# Designing an antibody Fv against a BrnT family toxin

The starting design was an antibody Fv of 241 residues, modelled against a bacterial BrnT family toxin.

Target: MEELYFEWDEDKRKSNIIKHGVDFADVVSIFYEESTLTIADPRHYDEERYIALGLDAKTRLVVVVHVYRDEDVIRIISARLADFKEKQQFEQVNYGR

Starting design: VH: QVQLVQSGAEVKKPGSSVKVSCKASGGFSLFDIISWVRQAPGQGLEWMGWIVLFEGSTNYAQKFQGRVIITADESSNTAYMELNSLKSEDTAVYYCAKDSNYVRGNRPPRINRVLEIWGQGTMVTVSS VL: DIVLTQTPLSLPVSLGDQASISCRSSQSLVSSNGRTYLHWYLQKPGQSPKLLIYKVSNRYSGVPDRFSGSGSGTDFTLKISRVEAEDLGVYFCSQMTPNFRATFGAGTKLELK

Modelled complex:
Amino acid sequence: MEELYFEWDEDKRKSNIIKHGVDFADVVSIFYEESTLTIADPRHYDEERYIALGLDAKTRLVVVVHVYRDEDVIRIISARLADFKEKQQFEQVNYGR
Amino acid sequence: QVQLVQSGAEVKKPGSSVKVSCKASGGFSLFDIISWVRQAPGQGLEWMGWIVLFEGSTNYAQKFQGRVIITADESSNTAYMELNSLKSEDTAVYYCAKDSNYVRGNRPPRINRVLEIWGQGTMVTVSS
Amino acid sequence: DIVLTQTPLSLPVSLGDQASISCRSSQSLVSSNGRTYLHWYLQKPGQSPKLLIYKVSNRYSGVPDRFSGSGSGTDFTLKISRVEAEDLGVYFCSQMTPNFRATFGAGTKLELK
């Protein structure tokens, strides 16, 4: 398995914990999971952003906005817990429920 | 494969509004992006905007900013495009189109960002 | 916004001819991940547009191999090696680069001489 490297703005990580209850350090595990669903973020940014829906290290379903700095370097921009509809869609796609 | 079925043709007076519907026969996924594209008679395709169902956010072409409202109703699997303050140059066929762009795994995503599936089109005629 | 300029606007052909359609972008379409979201659609008379080629050179499912796309940066080409009657219609290039609002070229009408 190829090793991934993660980066983020430390002040953003701290504010994300306060605002959303999610630590970027806990979400990196989603990028190793086959069940993680990723879509292109269609919002206009200077760089191509992606939105990943996957299970974090605490087995919570999270939504993670990120970019690739390189094939194996991922910058985490923001993270939050998934809502009920997002959980249903994740389960439908992965488990057929 | 999902089919997109649009509401029927409409005739409108200048200054009024139109709301065109687009229903997905197999339902929308939250990961779908729905775009609206119009085509005036004998003219090319013109992108109007999209809605991201996952977050409900919208983006509109500059030309339509302030006049177009794109919405979706998950319970009815229907997306809508409303165009306000109609003018004769708004006479066109209006298409909805679906962009399905999710992938699995830990590799950089190989997402296509395409309008893969198109509705049949809705003719809107604006005349006095 | 990105302007896509297609040439020619009208391309009269005989069946069996080769056809070549150009699409030029006002700015580079290479995104930060090195990918180019330049697509081609075919609209047959009385029909909705249909996806033909995506990301410069990839044929969509069911598209015959007589269709090929090429190009990079700002200059792109769609080629048809032998035109058949079912290929007649209007071809649009389109870009959906993440940094830009989506745009279409004006179209190229492929028609019989």
């Amino acid at each position: 398995m190829e090793e991934l490297y993660f980066e983020w703005d430390e002040d953003k990580r701290k504010s994300n914990i306060i605002k959303h209850g999610v630590d970027f350090a806990d979400v990196v595990s989603i990028f190793y999971e086959e069940s993680t669903l990723t879509i292109a973020d269609p919002r206009h940014y200077d760089e191509e952003r992606y939105i990943a829906l996957g299970l974090d290290a605490k087995t919570r379903l999270v939504v993670v906005v990120h970019v690739y700095r390189d094939e194996d370097v991922i910058r985490i921009i923001s993270a939050r817990l998934a809502d009920f509809k997002e959980k249903q869609q994740f389960e439908q796609v992965n488990y057929g429920r | 494969q999902v089919q997109l079925v649009q509401s029927g043709a409409e005739v409108k007076k200048p200054g009024s509004s139109v709301k065109v519907s687009c229903k997905a026969s197999g339902g929308f996924s939250l990961f779908d992006i729905i775009s609206w594209v119009r085509q005036a008679p004998g003219q090319g395709l013109e992108w109007m905007g999209w809605i991201v169902l996952f977050e409900g956010s919208t983006n509109y072409a500059q030309k339509f900013q302030g006049r177009v409202i794109i919405t979706a109703d998950e319970s009815s699997n229907t997306a809508y495009m409303e165009l306000n303050s109609l003018k004769s140059e708004d006479t066109a066929v209006y298409y909805c189109a679906k962009d399905s762009n999710y992938v699995r795994g830990n590799r950089p995503p190989r997402i296509n960002r395409v309008l893969e599936i198109w509705g049949q089109g809705t003719m809107v005629t604006v005349s006095s | 916004d990105i302007v896509l300029t297609q040439t020619p606007l009208s391309l009269p052909v005989s069946l069996g001819d080769q056809a070549s359609i150009s699409c030029r972008s006002s700015q580079s379409l290479v995104s930060s991940n090195g990918r180019t979201y330049l697509h081609w659609y075919l609209q047959k008379p009385g029909q909705s547009p249909k996806l033909l080629i995506y990301k410069v050179s990839n044929r969509y499912s069911g598209v015959p191999d007589r269709f090929s796309g090429s190009g990079s940066g700002t200059d792109f080409t769609l080629k048809i090696s032998r035109v058949e009657a079912e290929d007649l219609g209007v071809y649009f290039c389109s870009q959906m680069t993440p940094n830009f609002r989506a745009t279409f070229g004006a179209g190229t009408k492929l028609e019989l001489k």

Binder residues are marked HC (heavy chain) or LC (light chain) and numbered sequentially along each chain, not by an antibody scheme. Unmarked residues are the target's. Every structure and outcome here was predicted, and none was measured.

CDR-H3 lay along the target strand containing Thr38, pairing backbone to backbone through HC Val103. CDR-H1 reached the helix carrying Gln89, CDR-H2 met the loop around Pro42, and CDR-L1 hydrogen-bonded to Glu48. Each variant was compared with the best design so far, called the parent.

## Variant 1

HC F54I, HC R107G and LC Y37R were combined. HC Phe54 had rested on Ile39, Ile51, Val63 and Glu86, HC Arg107 had grazed Tyr68 and Glu71, and LC Tyr37 had hydrogen-bonded to Glu48. The variant underperformed in silico. No reliable binding pose emerged, leaving the cause unknown.

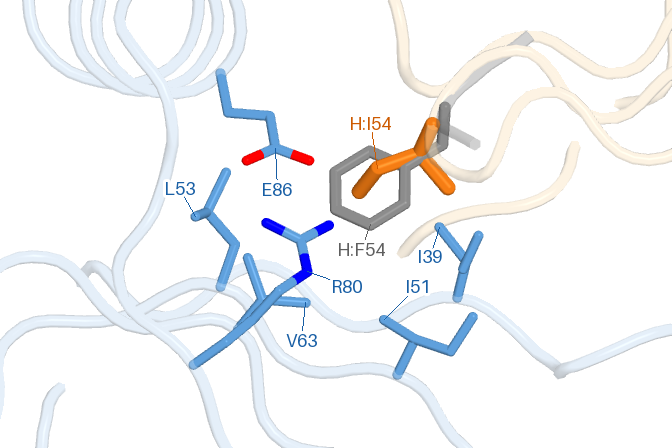
HC F54I near Ile39, Ile51, Val63 and Glu86, with the old side chain gray, the new one orange and target residues blue. Throughout, dashed lines are the polar contacts of just the one model drawn; the discussion ignores those that don't recur across predictions.

## Variant 2

HC Y102S replaced a ring lying on Leu37 and Val93, while LC N33K replaced an amide bonded to Glu48 and Tyr50. Together they underperformed the starting design in silico. The serine only brushed Thr38 and Ile39, and the lysine lay against Glu48 and bonded to the Tyr68 backbone. Uncovering the hydrophobic patch was a plausible cost.

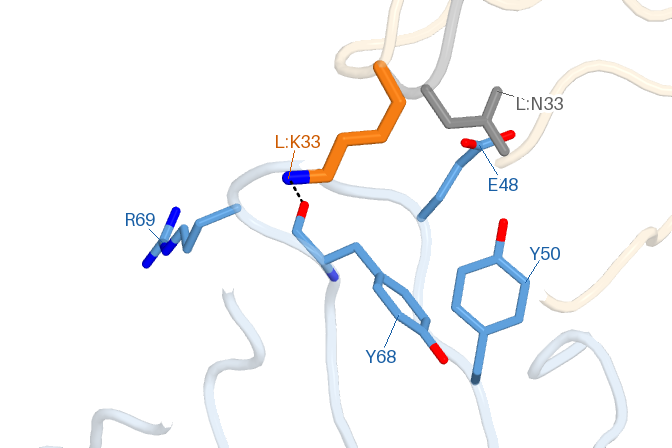
LC N33K with Glu48, Tyr50 and Tyr68.

## Variant 3

HC Y102V changed the same ring, and HC S29A changed a serine hydrogen-bonded to Gln89. In silico, the pair underperformed. Alanine could not keep that bond, and valine touched Ile39 instead of Leu37 and Val93. Valine may have been too short to span the patch, though either mutation could have contributed.

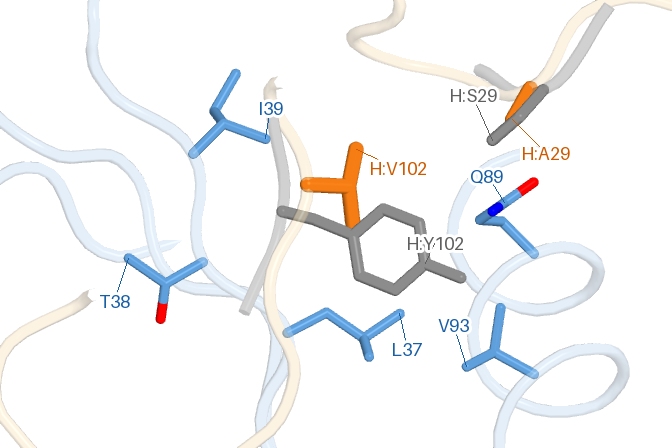
HC Y102V and HC S29A with Leu37, Ile39, Gln89 and Val93.

## Variant 4

This variant carried HC I33T, HC E55D, HC N59E and LC Y37H. The original residues had, respectively, touched Pro42, formed a salt bridge with Arg43, and hydrogen-bonded to His44 and to Glu48. It underperformed in silico, so the starting design remained the parent. The predicted placement was too uncertain to explain why.

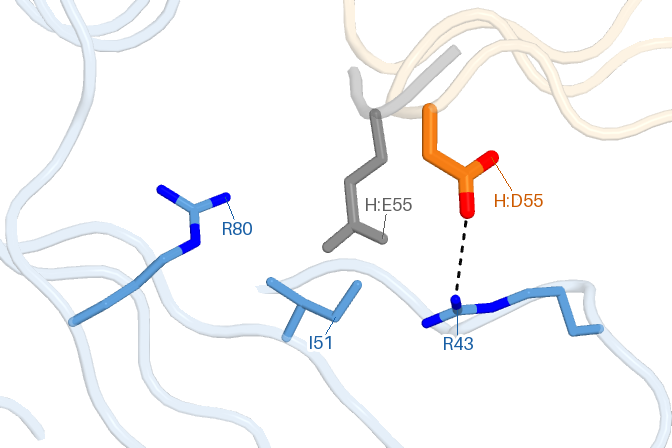
HC E55D near Arg43, Ile51 and Arg80.

## Variant 5

HC V52W came with LC T97N and LC P98K. HC Val52 had touched Pro42, LC Pro98 had touched Glu48, and LC Thr97 had no lasting contact. The variant outperformed by a wide margin in silico and became the parent. Tryptophan spread across Ile39, Asp41, Pro42, Arg43 and Ile51, the lysine met Tyr45, and the asparagine stayed clear. The broad indole probably filled space that valine had left open, although it was not tested alone.

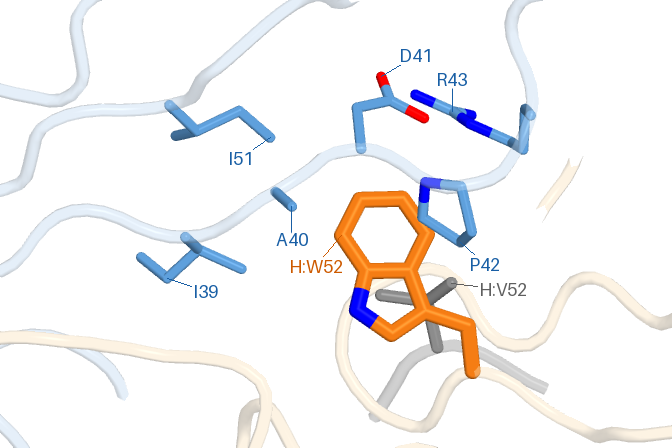
HC V52W with Ile39, Asp41, Pro42, Arg43 and Ile51.

## Variant 6

HC W50F and HC F54V shrank two aromatic residues, the first contacting Pro42 and the second Ile51 and Glu86. Performance in silico was about level, and neither was kept. HC Phe50 still met Pro42, while HC Val54 made no stable contact. With HC Trp52 also covering Ile51, the ring at HC 54 seemed dispensable.

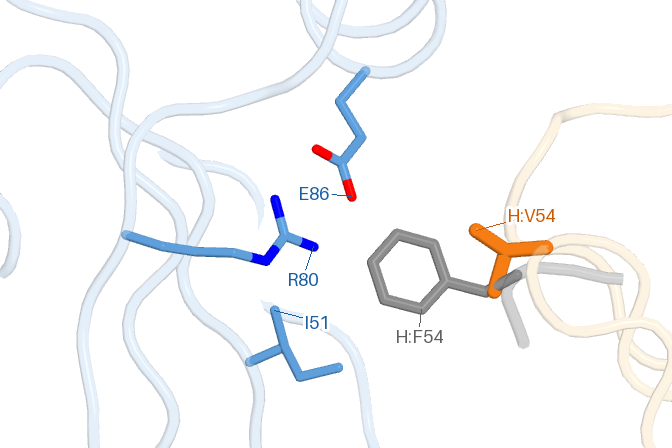
HC F54V near Ile51, Arg80 and Glu86.

## Variant 7

HC S57W, HC P108Y and HC I111Y introduced aromatics. The serine had skimmed Arg43, the proline had contacted Tyr68 and Glu71, and the isoleucine had sat on Ile39, Ala40 and Tyr50. This set underperformed the parent in silico. HC Trp57 leaned on Arg43 and HC Tyr108 kept the proline's partners, but HC Tyr111 lost Ile39. A branched aliphatic side chain may have fitted that strand surface better.

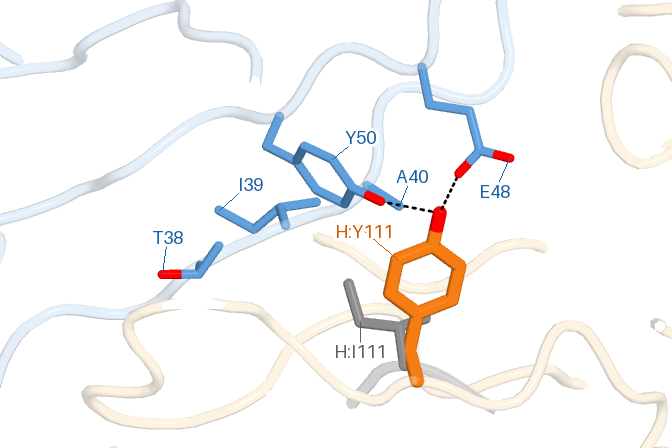
HC I111Y with Ile39, Ala40 and Tyr50.

## Variant 8

The mutations were HC G105A, HC R113Y and LC N33W. The glycine had paired with the Thr36 backbone, the arginine had formed a salt bridge with Glu48, and the asparagine had bonded to Glu48 and Tyr50. The variant matched the parent in silico and was set aside. Alanine barely reached Thr36, tyrosine met Ala40, and tryptophan lay on Tyr68, Asp70 and Glu71. New packing may have offset the lost polar bonds.

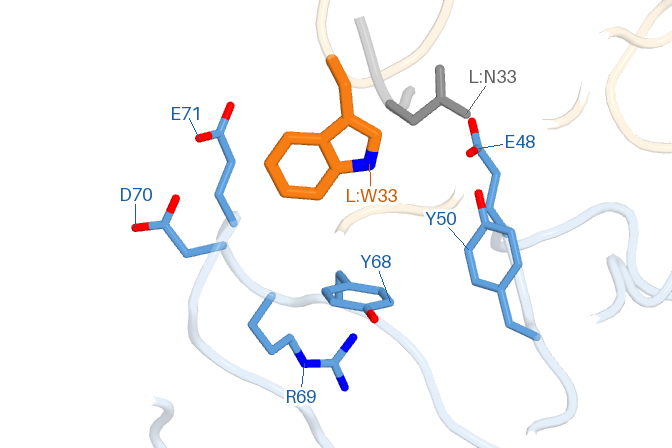
LC N33W with Glu48, Tyr50, Tyr68, Asp70 and Glu71.

## Variant 9

HC Y102W enlarged a ring now resting on Ile39 and Val93, and LC N33L replaced the amide bonded to Glu48 and Tyr50. The pair outperformed in silico, and both were carried forward. Tryptophan kept the same partners, leucine settled on Tyr68 and Asp70, and LC Arg35 gained a hydrogen bond to Tyr50. More nonpolar coverage at either site could explain the gain.

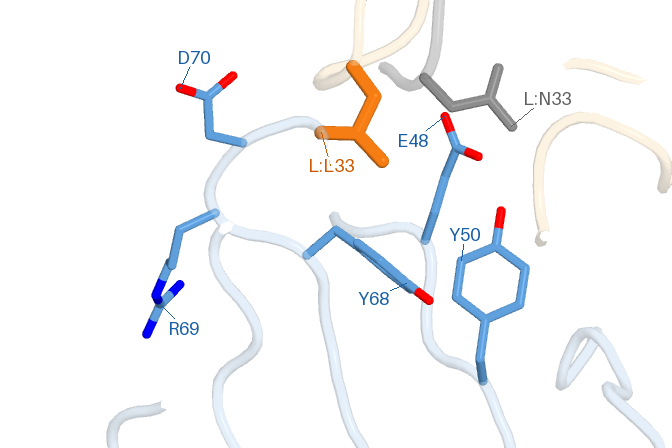
LC N33L with Glu48, Tyr50, Tyr68 and Asp70.

## Variant 10

HC W52L replaced the indole spanning Asp41, Pro42, Arg43 and Ile51, and LC S31T altered a hydrogen-bond partner of Glu48. The result underperformed heavily in silico. Threonine kept its bond, whereas leucine reached only Pro42, as valine once had. Read with variant 5, this pointed to HC Trp52 as a likely anchor.

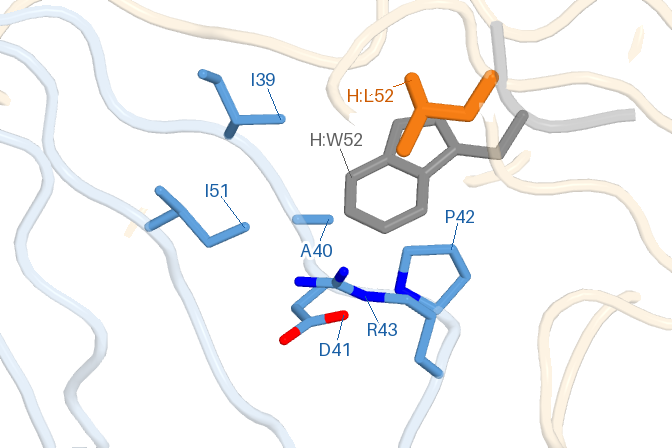
HC W52L with Asp41, Pro42, Arg43 and Ile51.

## Variant 11

HC L30I and HC R110Y joined LC Y37I and LC F100R. HC Leu30 had contacted Lys85, Glu86 and Gln89, while HC Arg110 had no regular partner. LC Tyr37 had bonded to Glu48, and LC Phe100 had covered Ala40 and Pro42. Little changed in silico, and the parent stood. HC Ile30 preserved the helix contacts, HC Tyr110 and LC Ile37 stayed off the target, and LC Arg100 lay along Pro42, Arg43 and His44. New bonds from LC Ser32 to Glu48 perhaps compensated for those lost there.

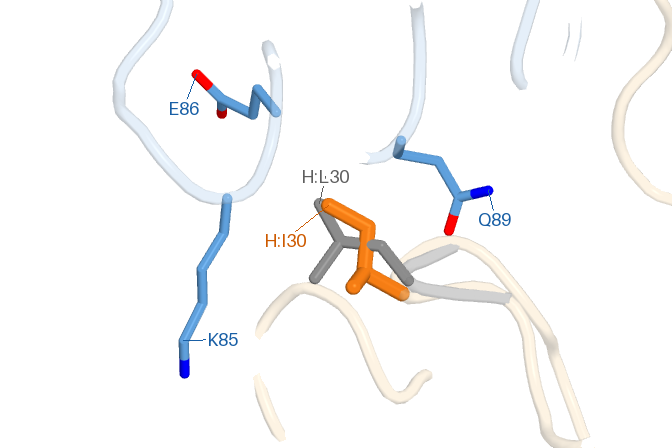
HC L30I with Lys85, Glu86 and Gln89.

## Variant 12

HC I33V, G105S, P108H and I111T were made together. The first three sites had contacted Pro42, Thr36 with Thr38, and Tyr68, respectively, while HC Ile111 had covered Thr38, Ile39, Ala40 and Tyr50. In silico, the combination underperformed. Valine and serine preserved their sites' contacts, and histidine bonded to Glu71 and Asp72, but threonine retained only Ala40. As in variant 7, poorer packing at HC 111 was a plausible cause.

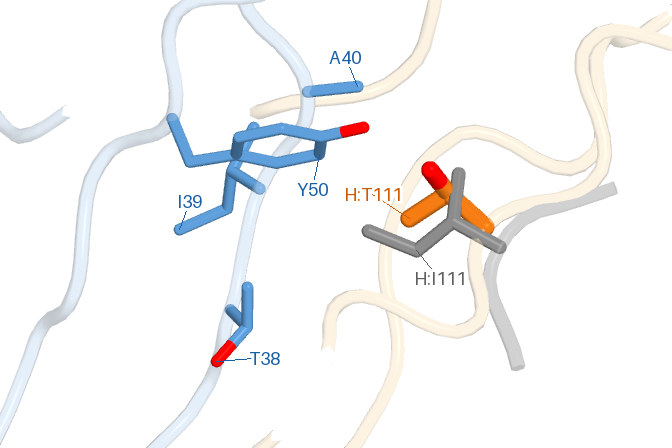
HC I111T with Thr38, Ile39, Ala40 and Tyr50.

## Variant 13

HC R107K, HC P108W and LC Y37W replaced an arginine grazing the target's Phe31, a proline on Tyr68 and a tyrosine bonded to Glu48. The variant performed on a par with the parent in silico and was not adopted. HC Trp108 contacted Tyr68 and Glu71, while HC Lys107 and LC Trp37 only brushed Glu34 and Glu48, respectively. These positions appeared tolerant.

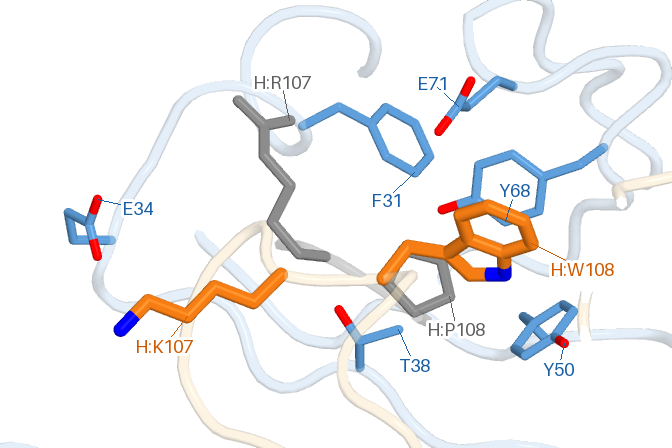
HC P108W and HC R107K with the target's Phe31, Glu34, Tyr68 and Glu71.

## Variant 14

HC E55D, R104Y, P109Y and L115M were combined. The glutamate had formed a salt bridge with Arg43, and the arginine had lain on Leu37 and Val93 while bonding to Asn94. The other two had no persistent contacts. This variant outperformed in silico and became the parent. Aspartate kept the salt bridge, HC Tyr104 covered Leu37 and Val93 and bonded to the Val93 backbone, and HC Tyr109 and HC Met115 remained out of contact. The contacts did not clearly explain the gain, and indirect effects on CDR-H3 shape were possible.

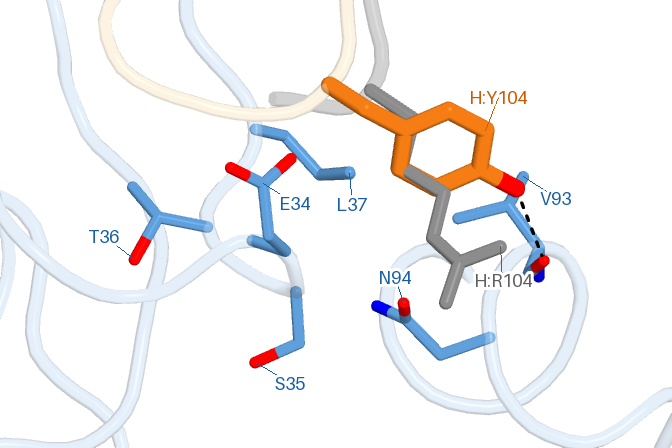
HC R104Y with Leu37, Val93 and Asn94.

## Variant 15

HC Y104T replaced that tyrosine on Leu37 and Val93, and HC R113E reversed the charge facing Glu48. The variant held level in silico, and the parent was retained. Threonine only skimmed the patch, and glutamate barely met Ala40. Neither the ring nor the salt bridge seemed essential, which argued against crediting variant 14 to HC Tyr104 alone.

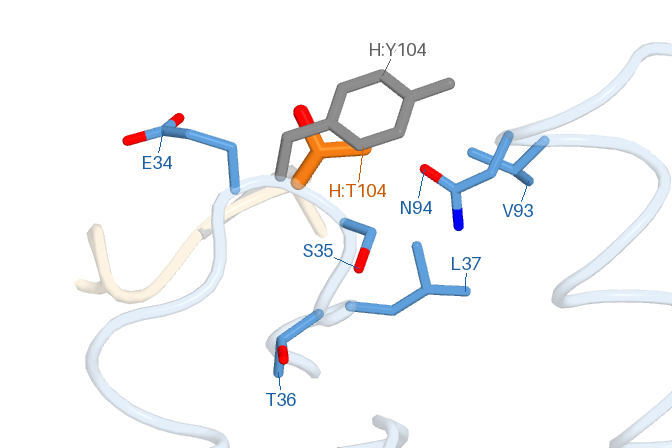
HC Y104T with Thr36, Leu37 and Val93.

## The final design

Variant 14 was the best overall, far outperforming the start in silico with a confidently predicted interface. It carried HC V52W, E55D, Y102W, R104Y, P109Y and L115M, plus LC N33L, T97N and P98K.

Final design: VH: QVQLVQSGAEVKKPGSSVKVSCKASGGFSLFDIISWVRQAPGQGLEWMGWIWLFDGSTNYAQKFQGRVIITADESSNTAYMELNSLKSEDTAVYYCAKDSNWVYGNRPYRINRVMEIWGQGTMVTVSS VL: DIVLTQTPLSLPVSLGDQASISCRSSQSLVSSLGRTYLHWYLQKPGQSPKLLIYKVSNRYSGVPDRFSGSGSGTDFTLKISRVEAEDLGVYFCSQMNKNFRATFGAGTKLELK

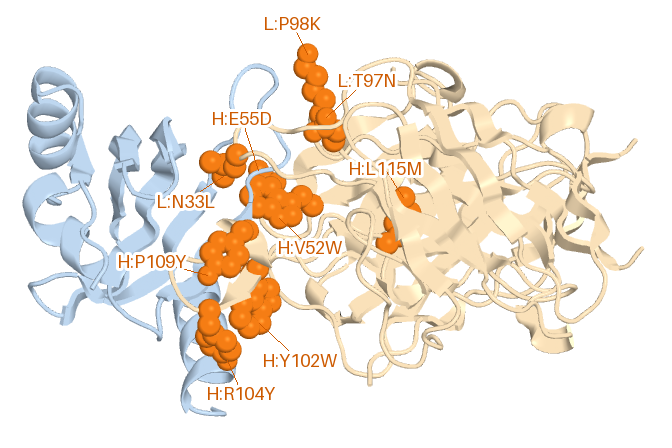
The final complex, with the target pale blue, the binder pale orange and side chains that differ from the start as orange spheres.

## What the target wants

The predictions favored tryptophan at HC 52, covering Asp41 through Arg43 and Ile51. They also favored a large aromatic at HC 102 over Leu37, Ile39 and Val93, and isoleucine at HC 111 against Ala40 and Tyr50. These preferences were inferred, since no mutation was tested alone.

Around that core, the best model paired CDR-H3 with the backbone of Thr36, Thr38 and Ala40. It placed an acid at HC 55 opposite Arg43, an aliphatic residue at HC 30 on the helix, and leucine at LC 33 on Tyr68. Individual polar bonds to Glu48 appeared replaceable.

The predictions weighed against smaller side chains at HC 52 or HC 102, and against tyrosine or threonine at HC 111. Arginine or histidine at LC 37 also warranted caution, as each appeared only in a variant with no reliable pose.